# An antibody Fv against a PRC-barrel protein

The binder covers a patch of strands, loops and a short helical segment on a PRC-barrel domain-containing protein from Thermoproteota. The surface mixes acidic side chains with hydrophobic ones.

Target sequence: MDSQIYQSRRKGYSIIDHRFEGRSLEVYTIDGEKLIGLVDEVAAHEIGMYVENNPIIIERASILYMVSGLSDLHGSSECCEKEYILDEDFIGVDVELRLINGQEIGGRIVKITKNEIGIAQGNRALIIPRSKISFIRVGGR

Starting Fv: VH: QVQLVQSGAEVKKPGASVKVSCKAFGYTFEVYDIHWVRQAPGQGLEWVGWIDLLSGNTNYAQKFQGRVTMTRDTSISTAYMELSRLRSDDTAVYYCARAKLVTRRLAIWGQGTMVTVSS VL: DIQMTQSPSSVSASVGDRVTIACRASESVYYSLNWYQQRPGKAPQLLIYAASRLESGVPSRFSGSGSGTDFTLTINSLQPEDFATYYCQQSLSGPYTFGGGTKLEIK

Predicted structure:
């Protein structure tokens, strides 16, 4: 085992960590959605899931609670080197955002910062705080 | 950890077909997208196509359209690539690789399958 | 299709050198650009994704930069194990094309 990797990781402060990748998870969001699917990637502030053939990025701050199998909670939690899944790799990608109030916004990501996401809709730019996003459906595969 | 294990080397004559398998292993792993990439001897990497292992949907590079078929058997976490009407310039190592669904990077690669086409 | 062009096609360098490798896309891929290392006889391995992010376990002497159409992989303080061929790949839209590769050889 690479000791540099272990030295850079801390005992996690999130129960849902990288060891949940490939496992089933039920997520209930503050906008009232029930998202059931397979965990794809886990970050400190976001969970990536595949829900009904759709890749989705869920903001942890918008999660009310999650449901897993009890046996999935055994062992030490390790989370998380990566802070966000939604990063500059997604600039140029078409998405559908669900806001915490249930609003849906579709468009192309044109800018990403720590706190805000810029979405192009035609000749307009929508600037959306990450704190107001519930989840994001990633388009185009 | 997730691992992709491919079928063994193949020797084929021109005009034949070859079918390469790629089996995914991992305790908690459900199979997502599998990409196929080939590399002729001494040459670079060439993207062949991908398959969504849940739906069976495929996308092929135009060069291979009509000659390549990608399939899967979800019950055994195995993807397949079949290439028909083989030519000598299809001689290559064929790799399968896994992309994460949300991020589009090929983080896990199979060991490769050498396919030799010779008369 | 988005074409990826790498330069140089080969480079000769010594242990300890700083090496840079360029990759150019035929149209903007924004930050959707990955770098792979392939050692002789081995499968490729992911080094960098999203133009500049290091994959887990990759030494910090590797770095990536750029956006849009022009990208650079940099290896600081070249080590003997870094002799390999390096490929860029765009990951914005299919077909997910690779660059032609840059072979790094010891001087």
């Amino acid at each position: 085992m690479d000791s540099q990797i272990y030295q850079s990781r801390r005992k996690g402060y999130s129960i849902i960590d990288h060891r949940f990748e490939g496992r089933s998870l039920e997520v209930y969001t503050i906008d009232g959605e029930k998202l059931i699917g397979l965990v794809d990637e886990v970050a400190a502030h976001e969970i990536g899931m595949y829900v009904e053939n759709n890749p989705i990025i869920i903001e942890r701050a918008s999660i009310l609670y999650m449901v897993s199998g009890l046996s999935d909670l055994h062992g030490s939690s390790e989370c998380c080197e990566k802070e966000y899944i939604l990063d500059e790799d997604f600039i140029g990608v078409d998405v559908e955002l669900r806001l915490i109030n249930g609003q849906e916004i579709g468009g192309r990501i044109v800018k990403i910062t720590k706190n805000e996401i810029g979405i192009a809709q035609g000749n307009r730019a929508l600037i959306i705080p990450r704190s107001k996003i519930s989840f994001i459906r990633v388009g185009g595969r | 950890q997730v691992q992709l294990v491919q079928s063994g080397a193949e020797v084929k004559k021109p005009g034949a077909s070859v079918k390469v398998s790629c089996k995914a292993f991992g305790y908690t792993f459900e199979v997502y997208d599998i990409h196929w990439v080939r590399q002729a001897p001494g040459q670079g990497l060439e993207w062949v196509g991908w398959i969504d292992l849940l739906s069976g949907n495929t996308n092929y590079a135009q060069k291979f359209q009509g000659r390549v078929t990608m399939t899967r058997d979800t019950s055994i976490s195995t993807a397949y690539m079949e290439l028909s009407r083989l030519r000598s310039d299809d001689t290559a190592v064929y790799y399968c690789a896994r992309a994460k669904l949300v991020t589009r990077r090929l983080a896990i690669w199979g060991q490769g399958t050498m396919v030799t086409v010779s008369s | 299709d988005i074409q990826m062009t790498q330069s140089p096609s080969s480079v000769s360098a010594s242990v300890g050198d700083r090496v840079t490798i360029a990759c150019r896309a035929s149209e903007s891929v924004y930050y959707s650009l990955n770098w792979y290392q392939q050692r002789p006889g081995k499968a490729p391995q992911l080094l960098i994704y999203a133009a500049s992010r290091l994959e887990s376990g990759v030494p910090s002497r590797f770095s990536g930069s750029g956006s849009g159409t022009d990208f650079t992989l940099t290896i600081n303080s070249l080590q003997p194990e870094d002799f390999a061929t390096y490929y860029c790949q765009q990951s914005l839209s299919g077909p997910y094309t690779f660059g032609g590769g840059t072979k790094l050889e010891i001087k």

All structures and outcomes here are computed rather than measured, and real binding may differ. Numbering runs sequentially along each chain, without an antibody numbering scheme.

At the start, CDR-H3 lies across target Asp40, Glu41, Tyr50 and Phe90, while the VL loops meet the target stretch from Asp87 to Gly92.

## CDR-H3 and CDR-L3 at the acidic residues

Flagging arginine in place of VH Lys100: predicted to bind more loosely than the starting design. The lysine forms a salt bridge with target Glu21 and a hydrogen bond to the backbone of target Asp40. The mutant cannot be placed reliably, and since arginine keeps the charge, these contacts do not explain the loss. Lysine stays.

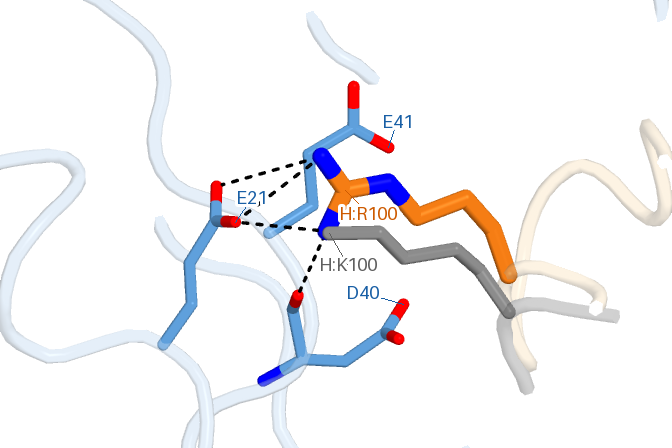
Arginine (orange) in place of VH Lys100 (gray), with target Glu21, Asp40 and Glu41 in blue. Only one of the repeated predictions is pictured each time, with dashes for its possible hydrogen bonds; a bond that most other predictions lack is treated as absent in the text.

Entry for lysine in place of VL Ser91. Predicted verdict: an improved binder. Serine only grazes target Asp89, whereas lysine forms a salt bridge with it. That pairing plausibly outweighs losses elsewhere, including the salt bridge from VH Asp52 to target Arg141. This mutant becomes the best design so far.

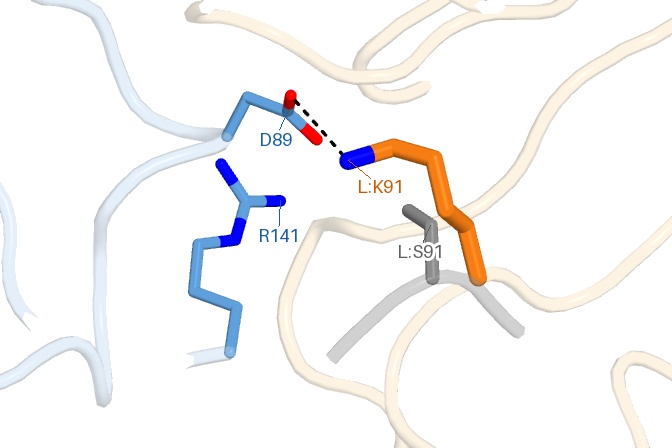
Lysine in place of VL Ser91, with target Asp89 and Arg141.

## Around target Tyr50, Phe90 and Ile91

The computed outcome of tryptophan in place of VH Thr103 is a large loss in target engagement. Threonine rests against target Phe90, and the mutant has no dependable binding geometry. The indole ring may be too large for this space, and it is not kept.

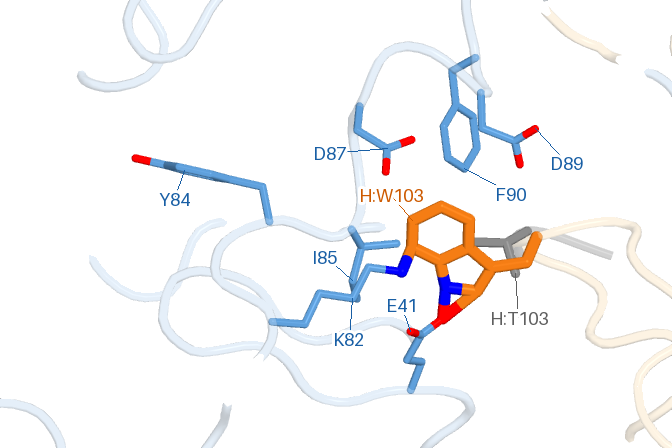
Tryptophan in place of VH Thr103, with target residues including Glu41, Lys82 and Phe90.

Predicted affinity class for methionine in place of VH Leu54 with glutamate in place of VH Thr103: severely compromised. The original residues touch target Tyr50 and Phe90, respectively, and the new contacts are uncertain. Glutamate adds length and negative charge near acidic target residues, a possible cause, but neither mutation is tested alone. Both are dropped.

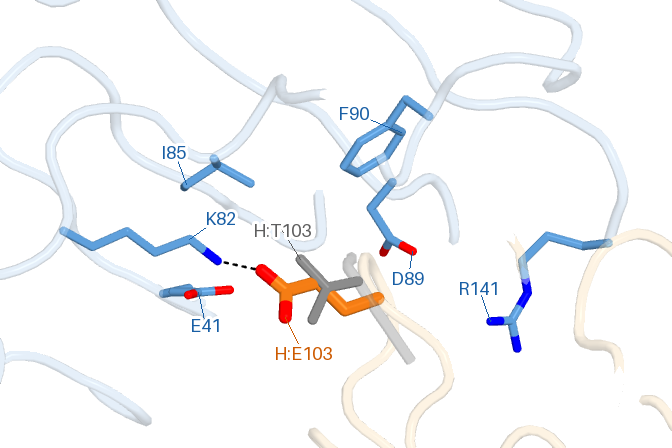
Glutamate in place of VH Thr103, with target residues including Glu41, Asp89 and Phe90.

Flagging aspartate in place of VL Tyr31: expected to bind far more loosely than the best design so far. The tyrosine lies against target Glu88 and Ile91, and no convincing complex emerges without it. Losing the broad ring probably matters, and charge repulsion may add to the cost. Tyrosine stays.

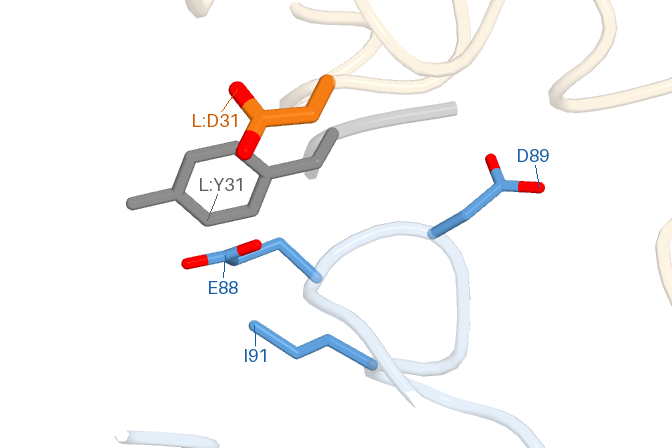
Aspartate in place of VL Tyr31, with target Glu88, Asp89 and Ile91.

Entry for histidine in place of VH Val31 with tyrosine in place of VH Val102. Predicted verdict: a greatly impaired binder. VH Val31 touches target Leu38 and Tyr50. VH Val102 nestles among target Gly48, Pro55, Ile57 and Phe90, while its backbone hydrogen-bonds to target Asp40 and Arg141. Tyrosine may overfill this pocket, though the mutant's placement is unreliable and histidine could share the blame. Neither is kept.

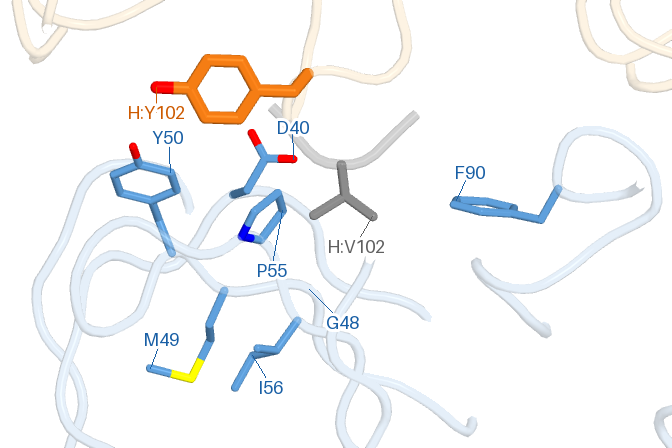
Tyrosine in place of VH Val102, laid onto the earlier design's pose, with target residues including Asp40, Gly48, Pro55 and Phe90.

## The target's C-terminus and the Leu38 side

The modelled outcome of aspartate in place of VH Arg104 is a large loss in binding. The arginine lies against target Arg141 despite their like charges, so an acid might seem the better partner. Yet the mutant finds no trustworthy fit and is dropped. The local contacts do not explain this, although the acidity of the wider patch might.

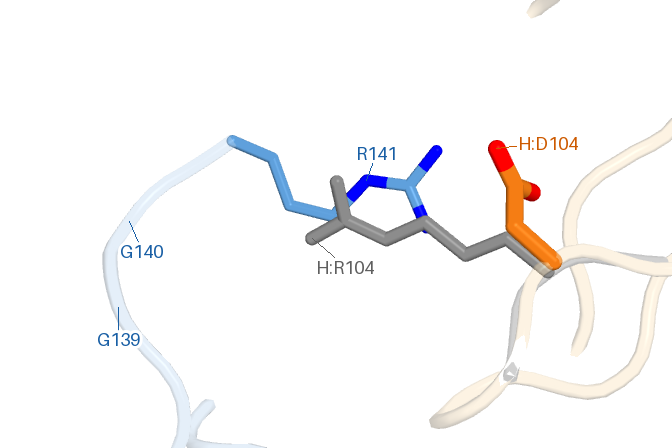
Aspartate in place of VH Arg104, with target Gly139, Gly140 and Arg141.

Predicted affinity class for glutamine in place of VH Val31 with arginine in place of VL Ser56: essentially unaltered. Glutamine keeps the contact with target Leu38 but loses target Tyr50. Arginine trades serine's hydrogen bond to target Glu81 for contact with target His18 and a salt bridge to target Glu21. Gains and losses may cancel, and neither mutation is carried forward.

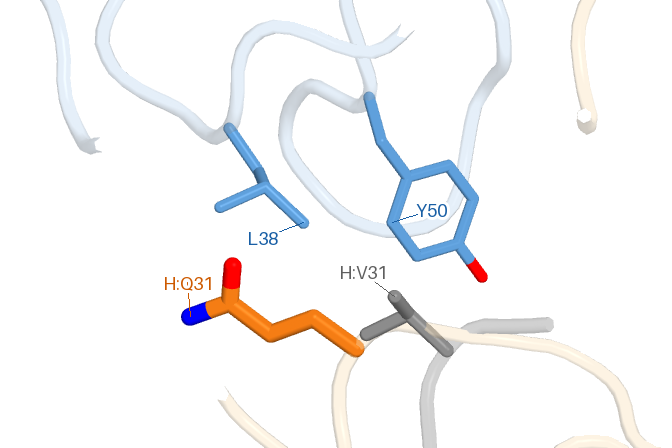
Glutamine in place of VH Val31, with target Leu38 and Tyr50.

Flagging proline in place of VH Thr28: in the prediction, probably indistinguishable from the best design so far. Threonine skims target Gly22 and Leu38, and proline settles more fully against the latter. This small hydrophobic contact seems to add little, so threonine stays.

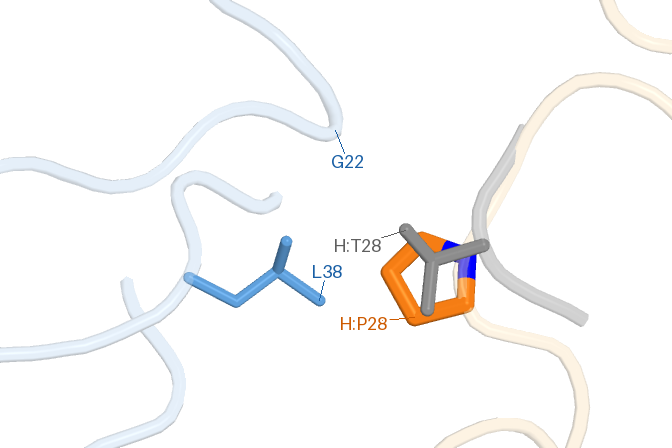
Proline in place of VH Thr28, with target Gly22 and Leu38.

Entry for alanine in place of VH Leu101. Predicted verdict: a roughly equivalent binder. Alanine gives up packing against target Asp40 and Tyr50 but retains the backbone hydrogen bond to that aspartate. VH Asp52 gains bonds to target Tyr50 and Arg141, which may compensate. Leucine is retained.

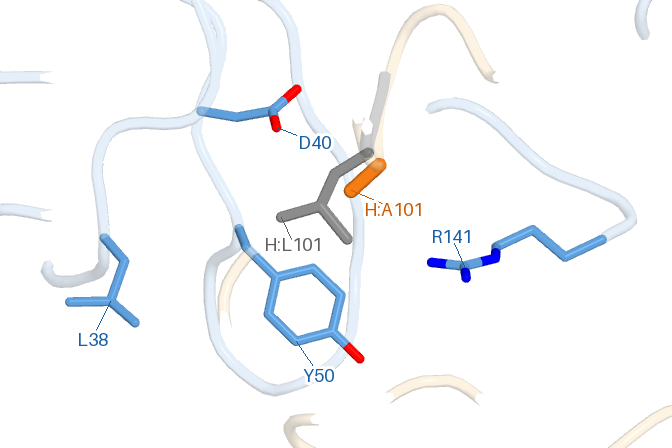
Alanine in place of VH Leu101, with target Leu38, Asp40, Tyr50 and Arg141.

## The target stretch from Lys82 to Ile91

The computed outcome of tyrosine in place of VH Thr103 with glutamine in place of VL Tyr49 is a large loss in engagement. The threonine contacts target Phe90, while the framework tyrosine leans on and hydrogen-bonds to target Lys82. The mutant's contacts cannot be assigned. Crowding at VH position 103 would fit all three larger replacements, but the framework mutation may also contribute. Both are discarded.

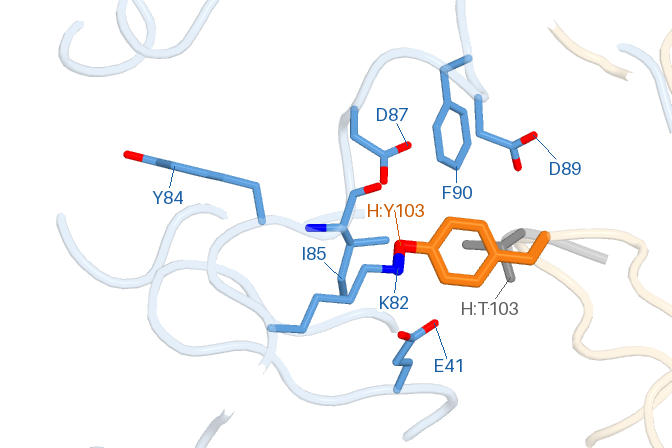
Tyrosine in place of VH Thr103, with target residues including Glu41, Lys82 and Phe90.

Predicted affinity class for leucine in place of VL Tyr31: severely compromised. As with aspartate, no credible complex appears once the ring against target Glu88 and Ile91 is gone. Hydrophobicity alone seems insufficient, which suggests that tyrosine's shape or reach matters. It stays.

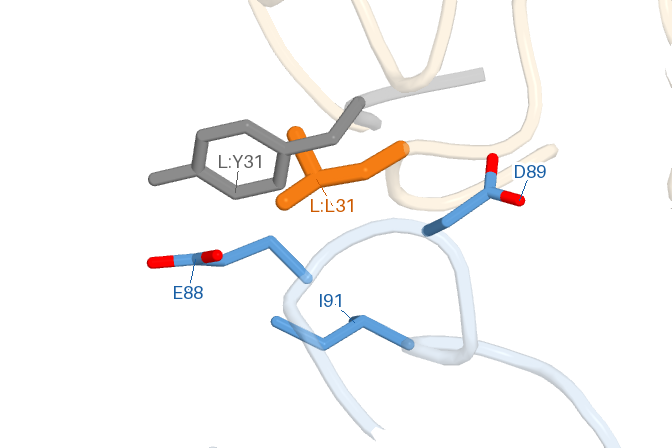
Leucine in place of VL Tyr31, with target Glu88, Asp89 and Ile91.

Flagging phenylalanine in place of VL Tyr30: expected to bind about as well as the best design so far. Tyrosine touches target Ile91, whereas phenylalanine makes no persistent target contact. That contact therefore looks dispensable, though the mutation is not adopted.

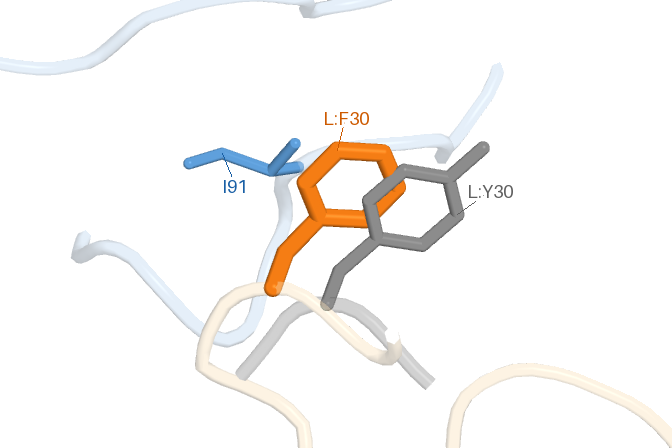
Phenylalanine in place of VL Tyr30, with target Ile91.

## VH loops over the target's strands

Entry for asparagine in place of VH Leu54 with isoleucine in place of VH Leu101. Predicted verdict: an improved binder. Asparagine only brushes target Tyr50 and Asn53, where leucine sat against the tyrosine. Isoleucine preserves the contacts with target Asp40 and Tyr50 and adds target Pro55. VH Lys100 also gains a salt bridge to target Asp40. The beta-branched side chain may fit better, but the two mutations cannot be credited separately. Both enter the best design so far.

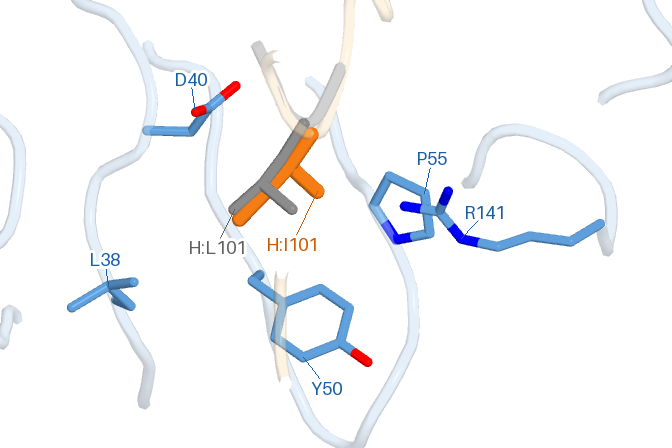
Isoleucine in place of VH Leu101, with target residues including Asp40, Tyr50 and Pro55.

The modelled outcome of arginine in place of VH Lys100, on this background, is an improvement in binding. Arginine keeps the salt bridge to target Glu21 and the hydrogen bond to the backbone of target Asp40. Its other salt bridge and its packing move from target Asp40 to Glu41, and the broad guanidinium group may suit spanning two glutamates. The same mutation is unfavorable in the starting design, so its value apparently depends on the intervening mutations. It is kept.

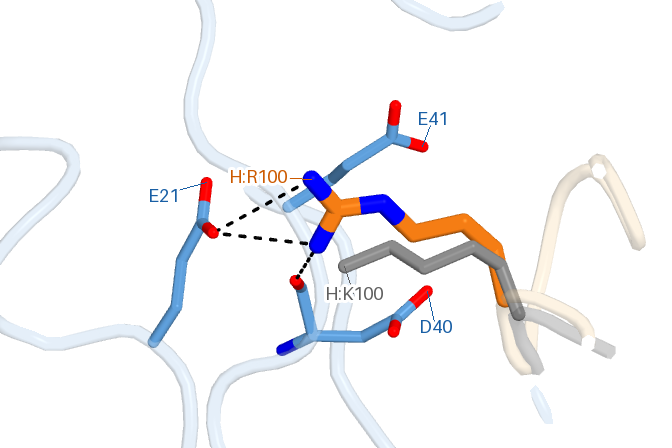
Arginine in place of VH Lys100, with target Glu21, Asp40 and Glu41.

## The whole interface

The best design overall carries VL Lys91 with VH Asn54, Arg100 and Ile101. It is predicted to bind far better than the start, with moderate confidence in the modelled interface.

Final Fv: VH: QVQLVQSGAEVKKPGASVKVSCKAFGYTFEVYDIHWVRQAPGQGLEWVGWIDLNSGNTNYAQKFQGRVTMTRDTSISTAYMELSRLRSDDTAVYYCARARIVTRRLAIWGQGTMVTVSS VL: DIQMTQSPSSVSASVGDRVTIACRASESVYYSLNWYQQRPGKAPQLLIYAASRLESGVPSRFSGSGSGTDFTLTINSLQPEDFATYYCQQKLSGPYTFGGGTKLEIK

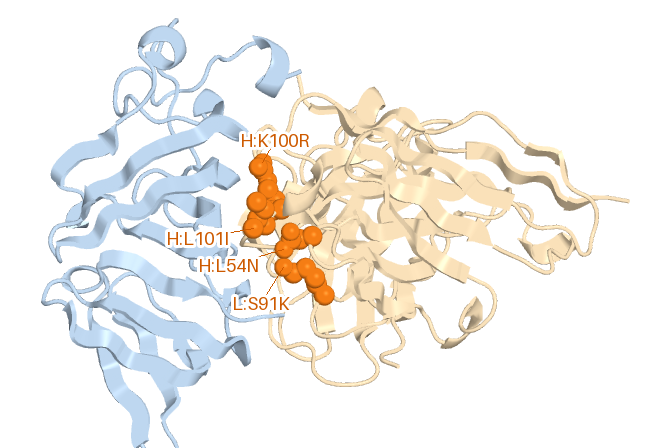
The final complex, with the target pale blue, the binder pale orange and side chains that differ from the start as orange spheres.

The predictions favor positive charge facing the target's acids: VH Arg100 at Glu21 and Glu41, VH Arg105 at Glu41, and VL Arg53 at Asp87 and Glu88. VH Arg100 helps only in the later background. VL Lys91 is favorable when introduced, although its salt bridge is not among the final contacts.

In the center, they favor compact, branched side chains: VH Ile101 against target Tyr50 and Pro55, VH Val102 in the hydrophobic pocket, and VH Thr103 against target Phe90, with the loop backbone bonded to target Asp40. VL Tyr31 is best left in place, while VH Thr28 and VL Tyr30 tolerate the replacements tried.

They disfavor an acid at VH position 104, loss of the ring at VL position 31, and larger side chains at VH position 103 or, less certainly, 102.